The binder has to cover a mostly helical face of the target, edged by a strand and a loop. It is a patchwork: exposed aromatic and aliphatic side chains, several lysines, and one acidic spot near the rim. A good partner therefore needs greasy contact and well-placed charge at once.

The target is a GIY-YIG domain-containing protein from Actinomycetes, possibly shown here as a single domain. Nobody has measured binding here: the structures and the effects below all come out of a prediction model.

Target sequence: MAFTYILECADGSYYVGSTTDLERRVAQHAAGEGAAYTRRRRPVKLAWSMQMDSIAEAYYLEKKLQGWSRAKRRCVVEGRYADLKSNMKE

Starting binder, a 91-residue minibinder: MEEEEEAGLSREERREIAKEVIKEAKKLKKRFLKRAVSSANKARIEKRFERFYKRLERIFDKYGKNAPEAQLLFFIALEDVEEVLEKILKQ

Co-folded model of the target and the binder:
């Protein structure tokens, strides 16, 4: 069992990660023990998550989301999946 | 019981659809990366992408509105294959 997740940081930026224990990992970020990026941008909030079968699949999705624009990550966080389609061609 | 959703699919059913979408995308990317691209075979490569798109569209039509996870993974899988396709067709 694994998760891909997106945190919203205090400056409005997004952090994408993967973990086998979502609740523990989010608590680590909130305590400033997760990553340097999120430590300096606390408070952080879990904005989105998705359960995956394996950490390898969660990591694949993490890398894909990390490569997307901020606008596309916002579409994911806000559940506006139709906007992803309209951004594909034009 | 707590996790019944507005969409009418169980959490497990939504995960299985997501796995199918990911698996199809990985298979096609692997096939595209093995192909040498030339002006002579460009049309064949484009037809294979069209078949992949229609296969994913059938999965999306069957399940996608009722499984938000599958809907998201459909767009990710499509974009992932399109990125590979664009790179190999331009070079």
């Amino acid at each position: 069992m694994a998760f891909t997740y997106i945190l919203e940081c205090a400056d409005g930026s997004y952090y994408v990660g993967s973990t086998t224990d979502l609740e523990r990992r989010v608590a680590q970020h909130a305590a400033g023990e997760g990553a340097a990026y999120t430590r300096r941008r606390r408070p952080v909030k879990l904005a989105w998550s998705m359960q995956m079968d394996s950490i390898a699949e969660a990591y694949y999705l993490e890398k894909k989301l990390q490569g997307w624009s901020r606008a596309k990550r916002r579409c994911v966080v806000e559940g506006r999946y139709a906007d992803l389609k309209s951004n594909m061609k034009e | 019981m707590e996790e019944e959703e507005e969409a009418g699919l169980s959490r497990e059913e939504r995960r299985e659809i997501a796995k199918e979408v990911i698996k199809e995308a990985k298979k096609l990317k692997k096939r595209f990366l093995k192909r040498a691209v030339s002006s002579a075979n460009k049309a064949r490569i484009e037809k294979r992408f069209e078949r992949f798109y229609k296969r994913l569209e059938r999965i999306f039509d069957k399940y996608g509105k009722n499984a938000p996870e599958a809907q998201l993974l459909f767009f990710i899988a499509l974009e992932d294959v399109e990125e590979v396709l664009e790179k190999i067709l331009k070079q």

In the starting model, the binder's helix 3 does most of the work. Leu72 and Phe75 lie against a greasy patch that includes the target's Trp48, Val76, Tyr81 and Leu84. Ile76 sits on Lys64 and Trp68, while Glu79, Asp80 and Glu83 face the target's lysines. On helix 1, Arg15 and Lys19 pair with the target's Asp53. This is the first baseline; each variant is built on the best design so far.

The first variant combines R15N, I76S, L78M and D80W. It ranks worse, so the baseline stays. Arg15 had a salt bridge to the target's Asp53, Ile76 packed on Lys64 and Trp68, Leu78 touched Met88, and Asp80 paired with Lys64. The new pose is too uncertain to read, but losing charge at both 15 and 80 probably hurts.

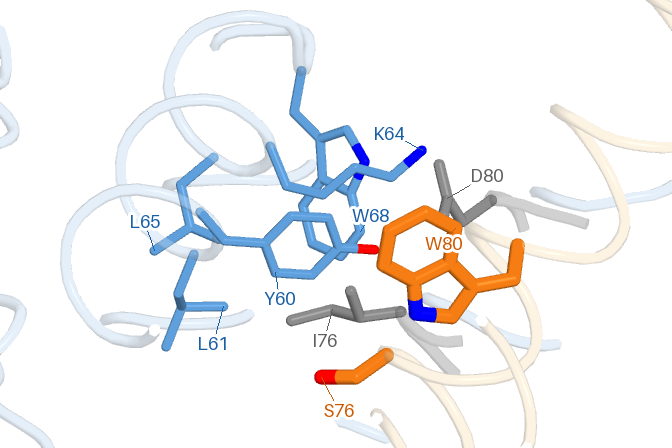
Substitutions I76S and D80W near the target's Tyr60, Leu61, Lys64, Leu65 and Trp68, with old side chains gray, new ones orange and target residues blue. In every panel, a dashed line is a polar contact in that particular model; the text follows the consensus of the predictions, so the two can differ.

Next comes E6T alone, in a loop near the binder's N-terminus. It is predicted to be neutral, and the baseline is kept. Neither Glu6 nor Thr6 has a lasting contact with the target, which fits the lack of effect.

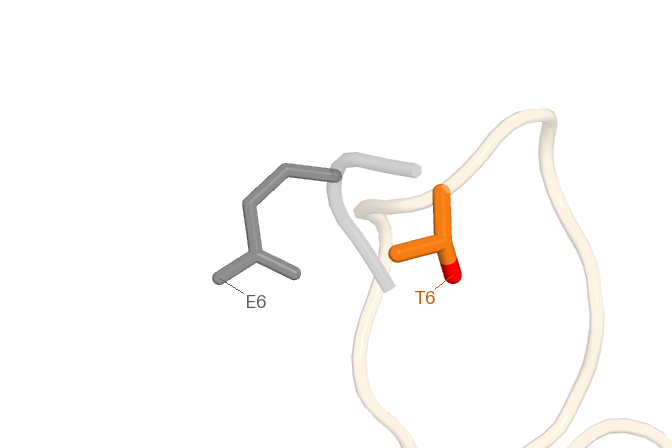
Substitution E6T, with no target residue close enough to be drawn.

L78Y is also tested alone, toward the end of helix 3. The prediction is again neutral, with no change of baseline. Tyr78 keeps Leu78's packing on the target's Met88, and its side chain adds a hydrogen bond to the backbone of Lys89. That extra bond apparently buys little.

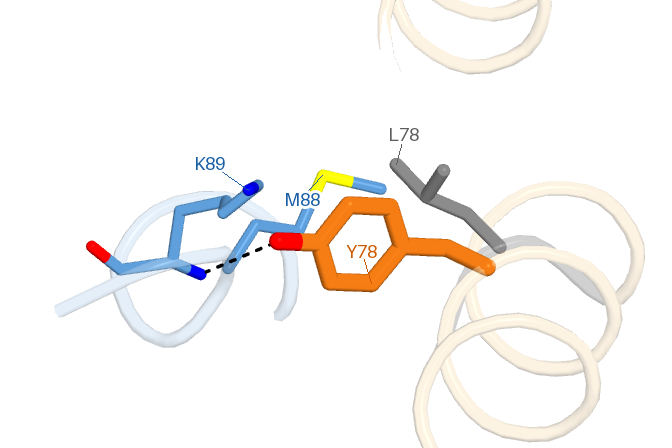
Substitution L78Y beside the target's Met88 and Lys89.

Another variant carries R15A, P68D, I76L and D80E. It is expected to reduce affinity and is dropped. Arg15's salt bridge to Asp53 cannot survive as alanine, and Pro68 had packed on the target's Tyr81. Leu76 stays greasy and Glu80 stays acidic, so shape may matter at those positions, but the model offers no dependable pose and the four effects can't be separated.

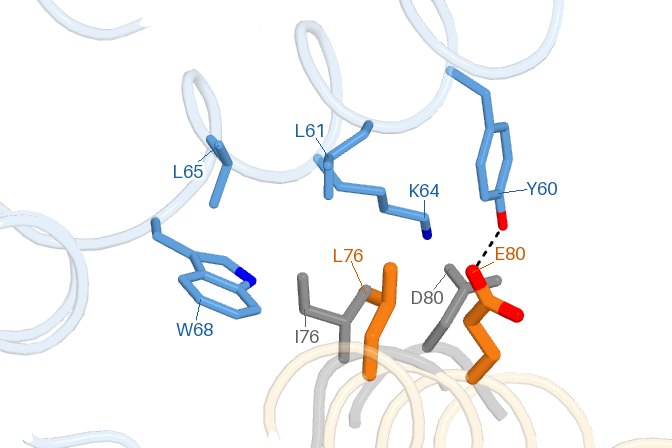
Substitutions I76L and D80E near the target's Tyr60, Leu61, Lys64, Leu65 and Trp68.

E69W and E79F put two aromatics on helix 3. Together they are predicted to be deleterious, leaving the baseline as it was. Glu69 had rested on the target's Met50; Glu79 had bonded to Trp68 and formed a salt bridge with Lys72. Phenylalanine cannot make that salt bridge, a likely part of the cost, though the new placement is unclear.

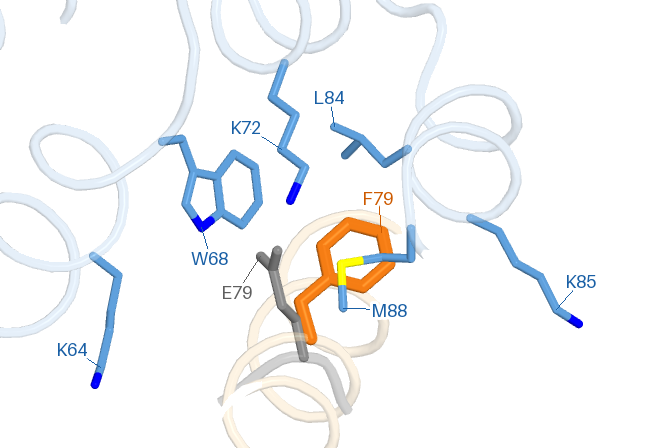
Substitution E79F near the target's Lys64, Trp68, Lys72, Leu84, Lys85 and Met88.

Q71M is a single substitution in the middle of helix 3. It ranks worse and is not carried forward. Gln71 packs on the target's Tyr81, and methionine is similar in length but lacks the polar amide. Losing that polarity may be the problem; with no reliable pose for Met71, the contacts can't confirm it.

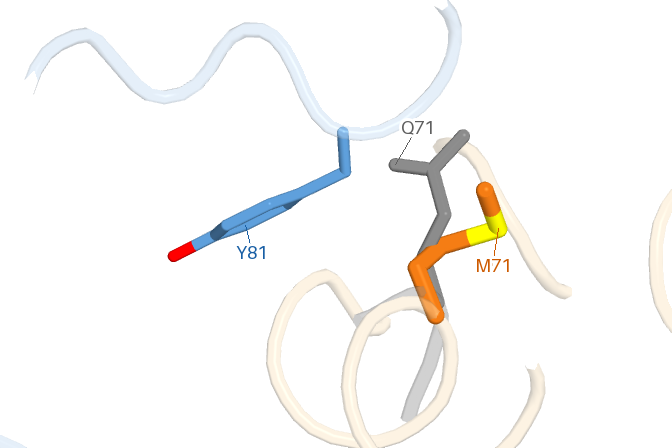
Substitution Q71M beside the target's Tyr81.

E79M and D80S are made together. The pair is expected to reduce affinity, so the baseline holds. Before the change, Glu79 paired with the target's Lys72 and Asp80 with its Lys64. Neither replacement carries a charge, so both salt bridges must go, a plausible reason for the drop even without a firm pose.

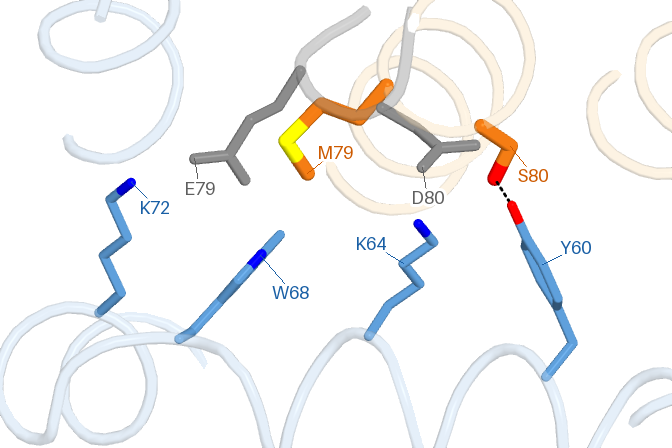
Substitutions E79M and D80S near the target's Tyr60, Lys64, Trp68 and Lys72.

R11N, L72Y, F75H and D80N form the next variant. It ranks worse, and the baseline is unchanged. Arg11 only grazed the target's Gln51. Leu72 had filled the space between Trp48, Val76 and Tyr81, and Phe75 had covered Tyr81, Leu84 and Lys85. More polar side chains probably suit that greasy patch less well, but the modelled fit is uncertain and no single substitution can be blamed.

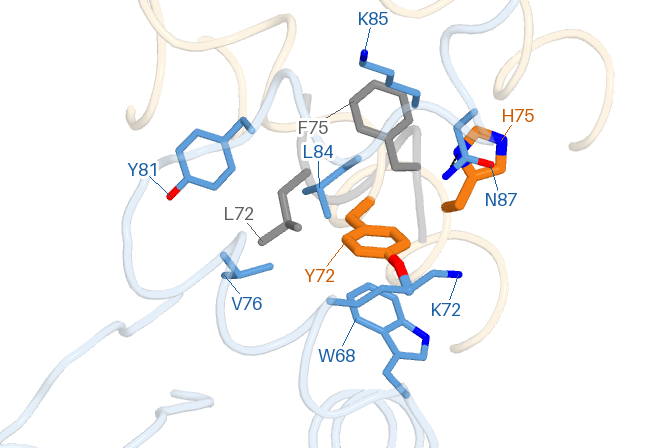
Substitutions L72Y and F75H near the target's Trp68, Lys72, Val76, Tyr81, Leu84, Lys85 and Asn87.

L72Q and E83Q come as a pair on helix 3. They are predicted to be deleterious, and the baseline remains. Gln72 puts a polar amide where Leu72 met the target's Trp48, Val76 and Tyr81, while Gln83 gives up the charge that paired with Lys64. Either loss could contribute; the pose is too vague to weigh them.

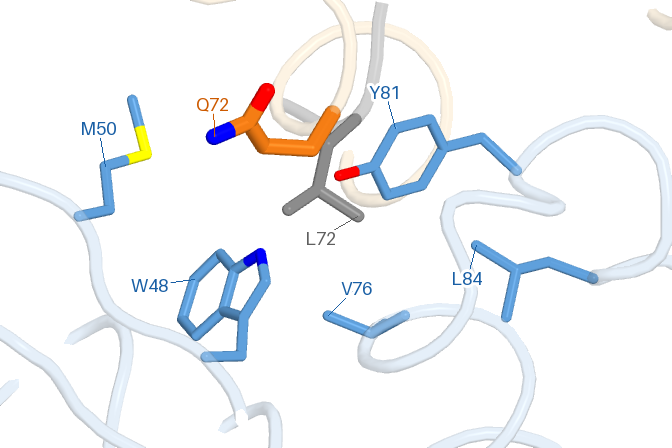
Substitution L72Q near the target's Trp48, Met50, Val76, Tyr81 and Leu84.

Q71M returns, now joined by L73K. This variant ranks worse too, and is set aside. Q71M alone already had that effect, so what L73K adds is unknown. Leu73 made only marginal contact with the target's Leu61, and a lysine there would bring charge toward a greasy neighbor.

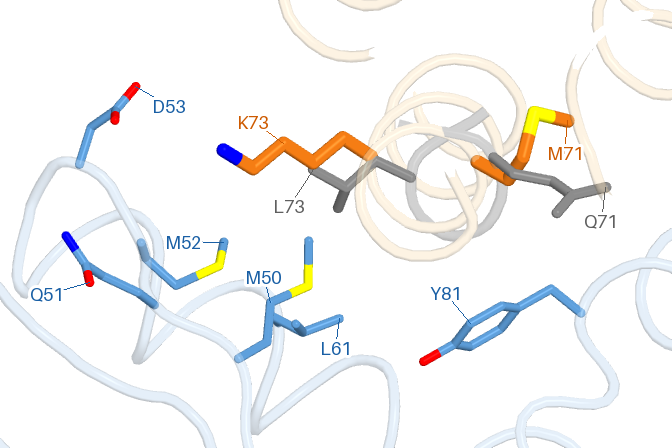
Substitutions L73K and Q71M near the target's Met50, Gln51, Met52, Asp53, Leu61 and Tyr81.

E79F and D80R replace two acids on helix 3. The prediction is neutral, and the baseline stays. Phe79 packs on the target's Trp68 and Met88, while Arg80 keeps a hydrogen bond to Tyr60 but sits near the like-charged Lys64. The pose shifts, and Arg15 and Lys19 both lose their salt bridges to Asp53. New greasy packing may offset the lost charge pairs.

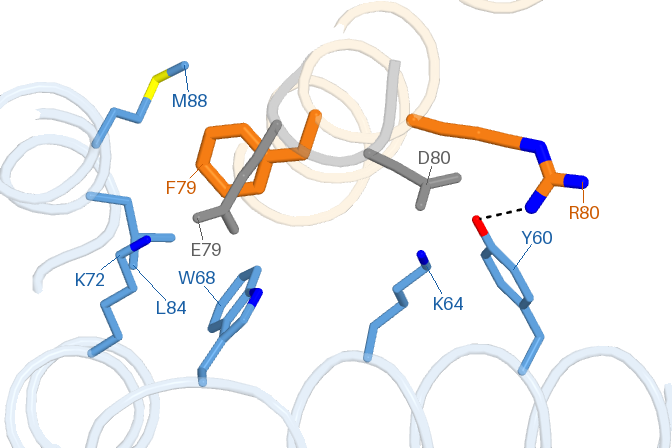
Substitutions E79F and D80R near the target's Tyr60, Lys64, Trp68, Lys72, Leu84 and Met88.

K19R, F60Y, F75L and I76V are combined next. This variant is expected to enhance affinity and becomes the new baseline. Binder residue 60, on helix 2, has no steady target contact before or after. Leu75 keeps only Leu84, and Val76 still covers Lys64 and Trp68. The pose shifts: Arg15 and residue 19 let go of Asp53, Lys62 picks it up, and Glu20 pairs with Lys85. Those new salt bridges may help, but the credit can't be divided.

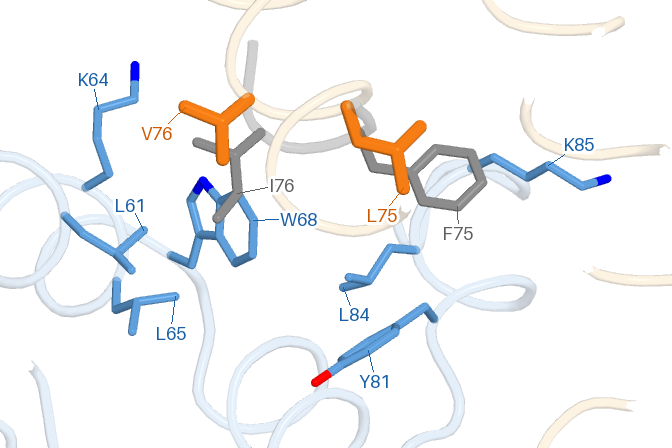
Substitutions F75L and I76V near the target's Leu61, Lys64, Leu65, Trp68, Tyr81, Leu84 and Lys85.

On that baseline, E20K, L72I, D80E and E83V are tried. The variant ranks worse and is dropped. Glu20 had just gained its salt bridge to the target's Lys85; lysine there would set like charges against each other, a probable penalty. Leu72, Asp80 and Glu83 also had contacts to lose, and their replacements have no trustworthy placement.

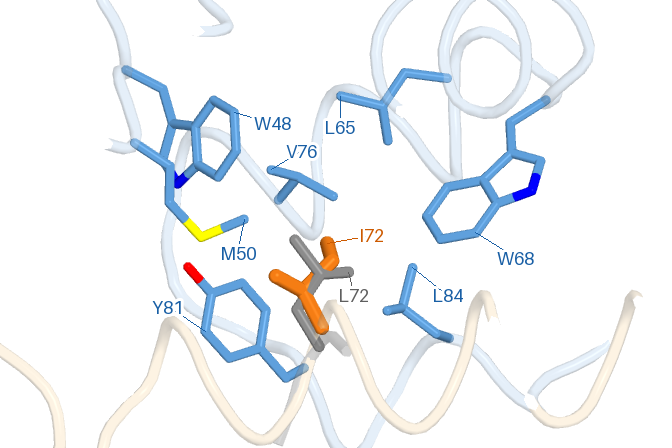
Substitution L72I near the target's Trp48, Met50, Leu65, Trp68, Val76, Tyr81 and Leu84.

A18V on helix 1 and L75W on helix 3 make a pair. They are predicted to be beneficial, and the baseline moves to this variant. Residue 18 has no steady target contact either way. Trp75 adds Lys85 and Met88 to the packing on Leu84, and its side chain hydrogen-bonds to the backbone of Tyr81. That larger aromatic surface is a likely contributor, though A18V's share is unknown.

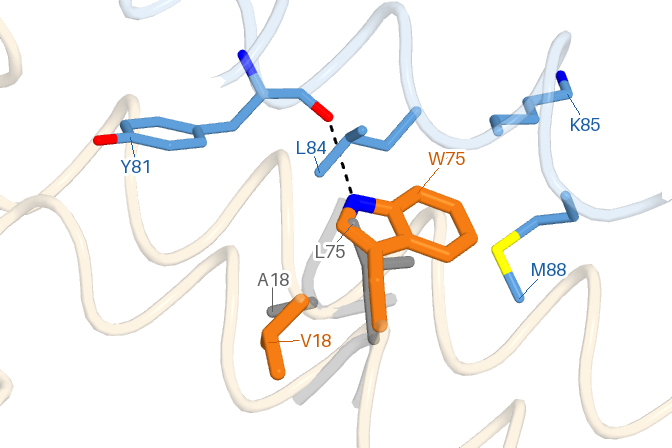
Substitutions L75W and A18V, with the target's Tyr81, Leu84, Lys85 and Met88.

E69I and A70L change neighbors on helix 3. The result ranks worse, so the baseline stands. Ile69 keeps the target's Met50 but loses Trp48, and Leu70 makes no lasting contact. In a shifted pose, Arg19 gains Asp53 and Ile22 gains Glu57 and Tyr60, while Glu20 and Lys62 lose their salt bridges. With gains and losses mixed, the contacts don't explain the ranking.

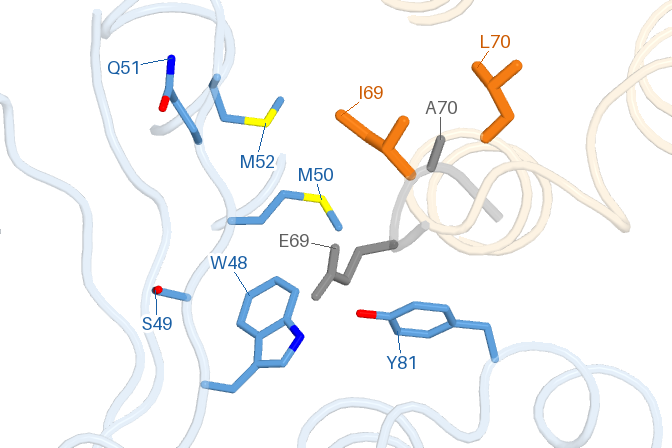
Substitutions E69I and A70L near the target's Trp48, Ser49, Met50, Gln51, Met52 and Tyr81.

L72A, L73E, V76I and E79G all fall on helix 3. The variant ranks far worse and is rejected. Leu72 was at the center of a broad greasy contact including the target's Trp48, Leu61, Trp68 and Tyr81, and Glu79 paired with Lys64 and Lys72. Cutting both side chains so short probably leaves gaps, though no firm pose shows this.

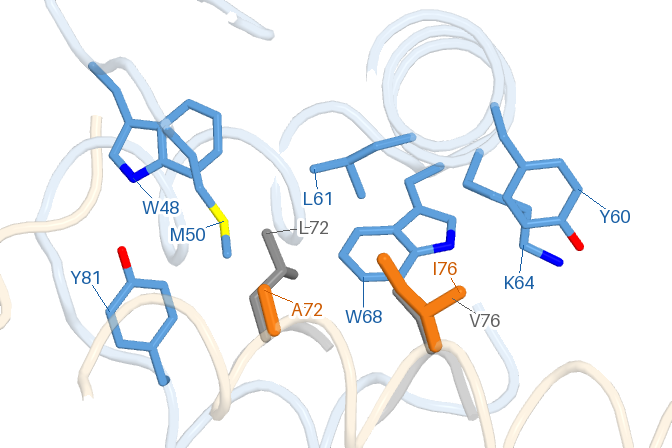
Substitutions L72A and V76I near the target's Trp48, Met50, Tyr60, Leu61, Lys64, Trp68 and Tyr81.

V21I is a single substitution on helix 1. It is predicted to be strongly beneficial and becomes the new baseline. Residue 21 has no steady target contact before or after, yet the pose shifts: Arg15 and Arg19 now both pair with the target's Asp53, while Glu20 and Lys62 lose their salt bridges. The slightly larger side chain may act indirectly, through packing inside the binder.

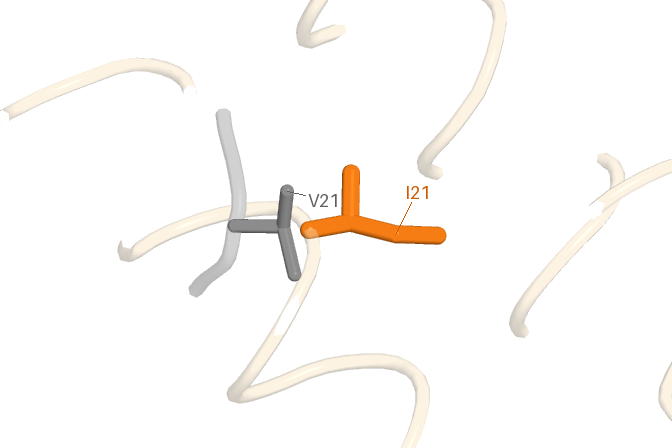
Substitution V21I, with no target residue close enough to be drawn.

I22M, E69T, Q71S and E83I follow. Together they rank far worse, and the baseline is kept. Ile22 had packed on the target's Glu57 and Tyr60; Met22 holds neither. Thr69 still touches Met50 and Ser71 still touches Tyr81, while residue 83 stays marginal. Arg15 and Arg19 also lose Asp53 as Lys62 takes it over, so the damage may come from the shifted pose as a whole.

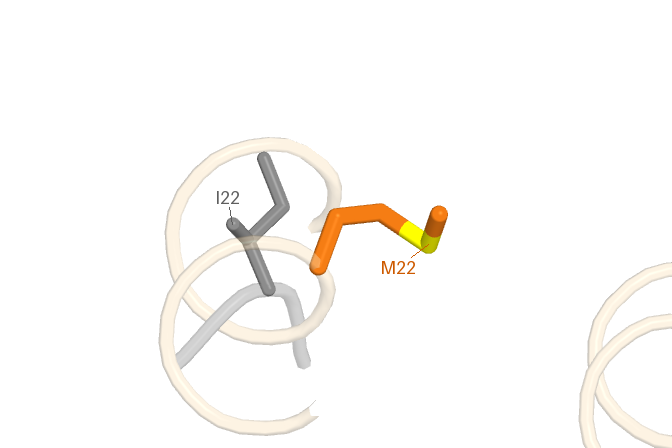
Substitution I22M, with no target residue close enough to be drawn.

R19Y, P68E, Q71L and L72M are tested together. The variant is expected to reduce affinity strongly, and the baseline stays. Tyr19 has no charge to pair with the target's Asp53, and Arg15 loses that partner too. Leu71 drops Tyr81, whereas Glu68 keeps it and Met72 holds most of Leu72's contacts. The missing charge pairs are a plausible cause, but not an isolated one.

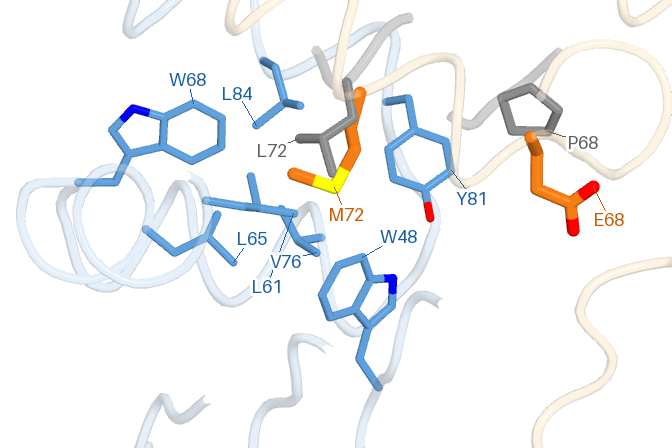
Substitutions L72M and P68E near the target's Trp48, Leu61, Leu65, Trp68, Val76, Tyr81 and Leu84.

That leaves the V21I variant as the overall best, ranked far better than the start. It carries A18V, K19R, V21I, F60Y, F75W and I76V.

Final binder: MEEEEEAGLSREERREIVREIIKEAKKLKKRFLKRAVSSANKARIEKRFERFYKRLERIYDKYGKNAPEAQLLFWVALEDVEEVLEKILKQ

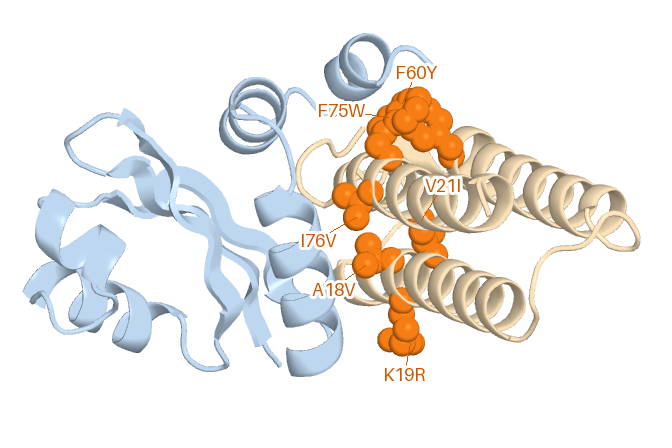
The whole final complex, with the target pale blue, the binder pale orange and the side chains that differ from the start as orange spheres.

So what does this target want? The predictions favor a greasy core on helix 3. Keep leucine at 72, against the target's Trp48, Trp68, Val76 and Tyr81: every variant with Tyr, Gln, Ile, Ala or Met there ranks worse, though always alongside other changes. A large aromatic looks good at 75, where Trp reaches Leu84, Lys85 and Met88. Valine or isoleucine can serve at 76.

Around that core, favor acids at 79 and 80 to meet Lys72 and Lys64. The neutral E79F/D80R pair shows this is not absolute. Keep Gln71 beside Tyr81; its swap to methionine is the one clearly isolated loss. On helix 1, arginines at 15 and 19 suit Asp53, and Ile22 suits Glu57 and Tyr60, with the evidence again coming from combined changes.

Avoid putting polar groups into the greasy patch or stripping several charge pairs at once. And don't ignore residues that never touch the target: V21I, on its own, gives a large predicted gain.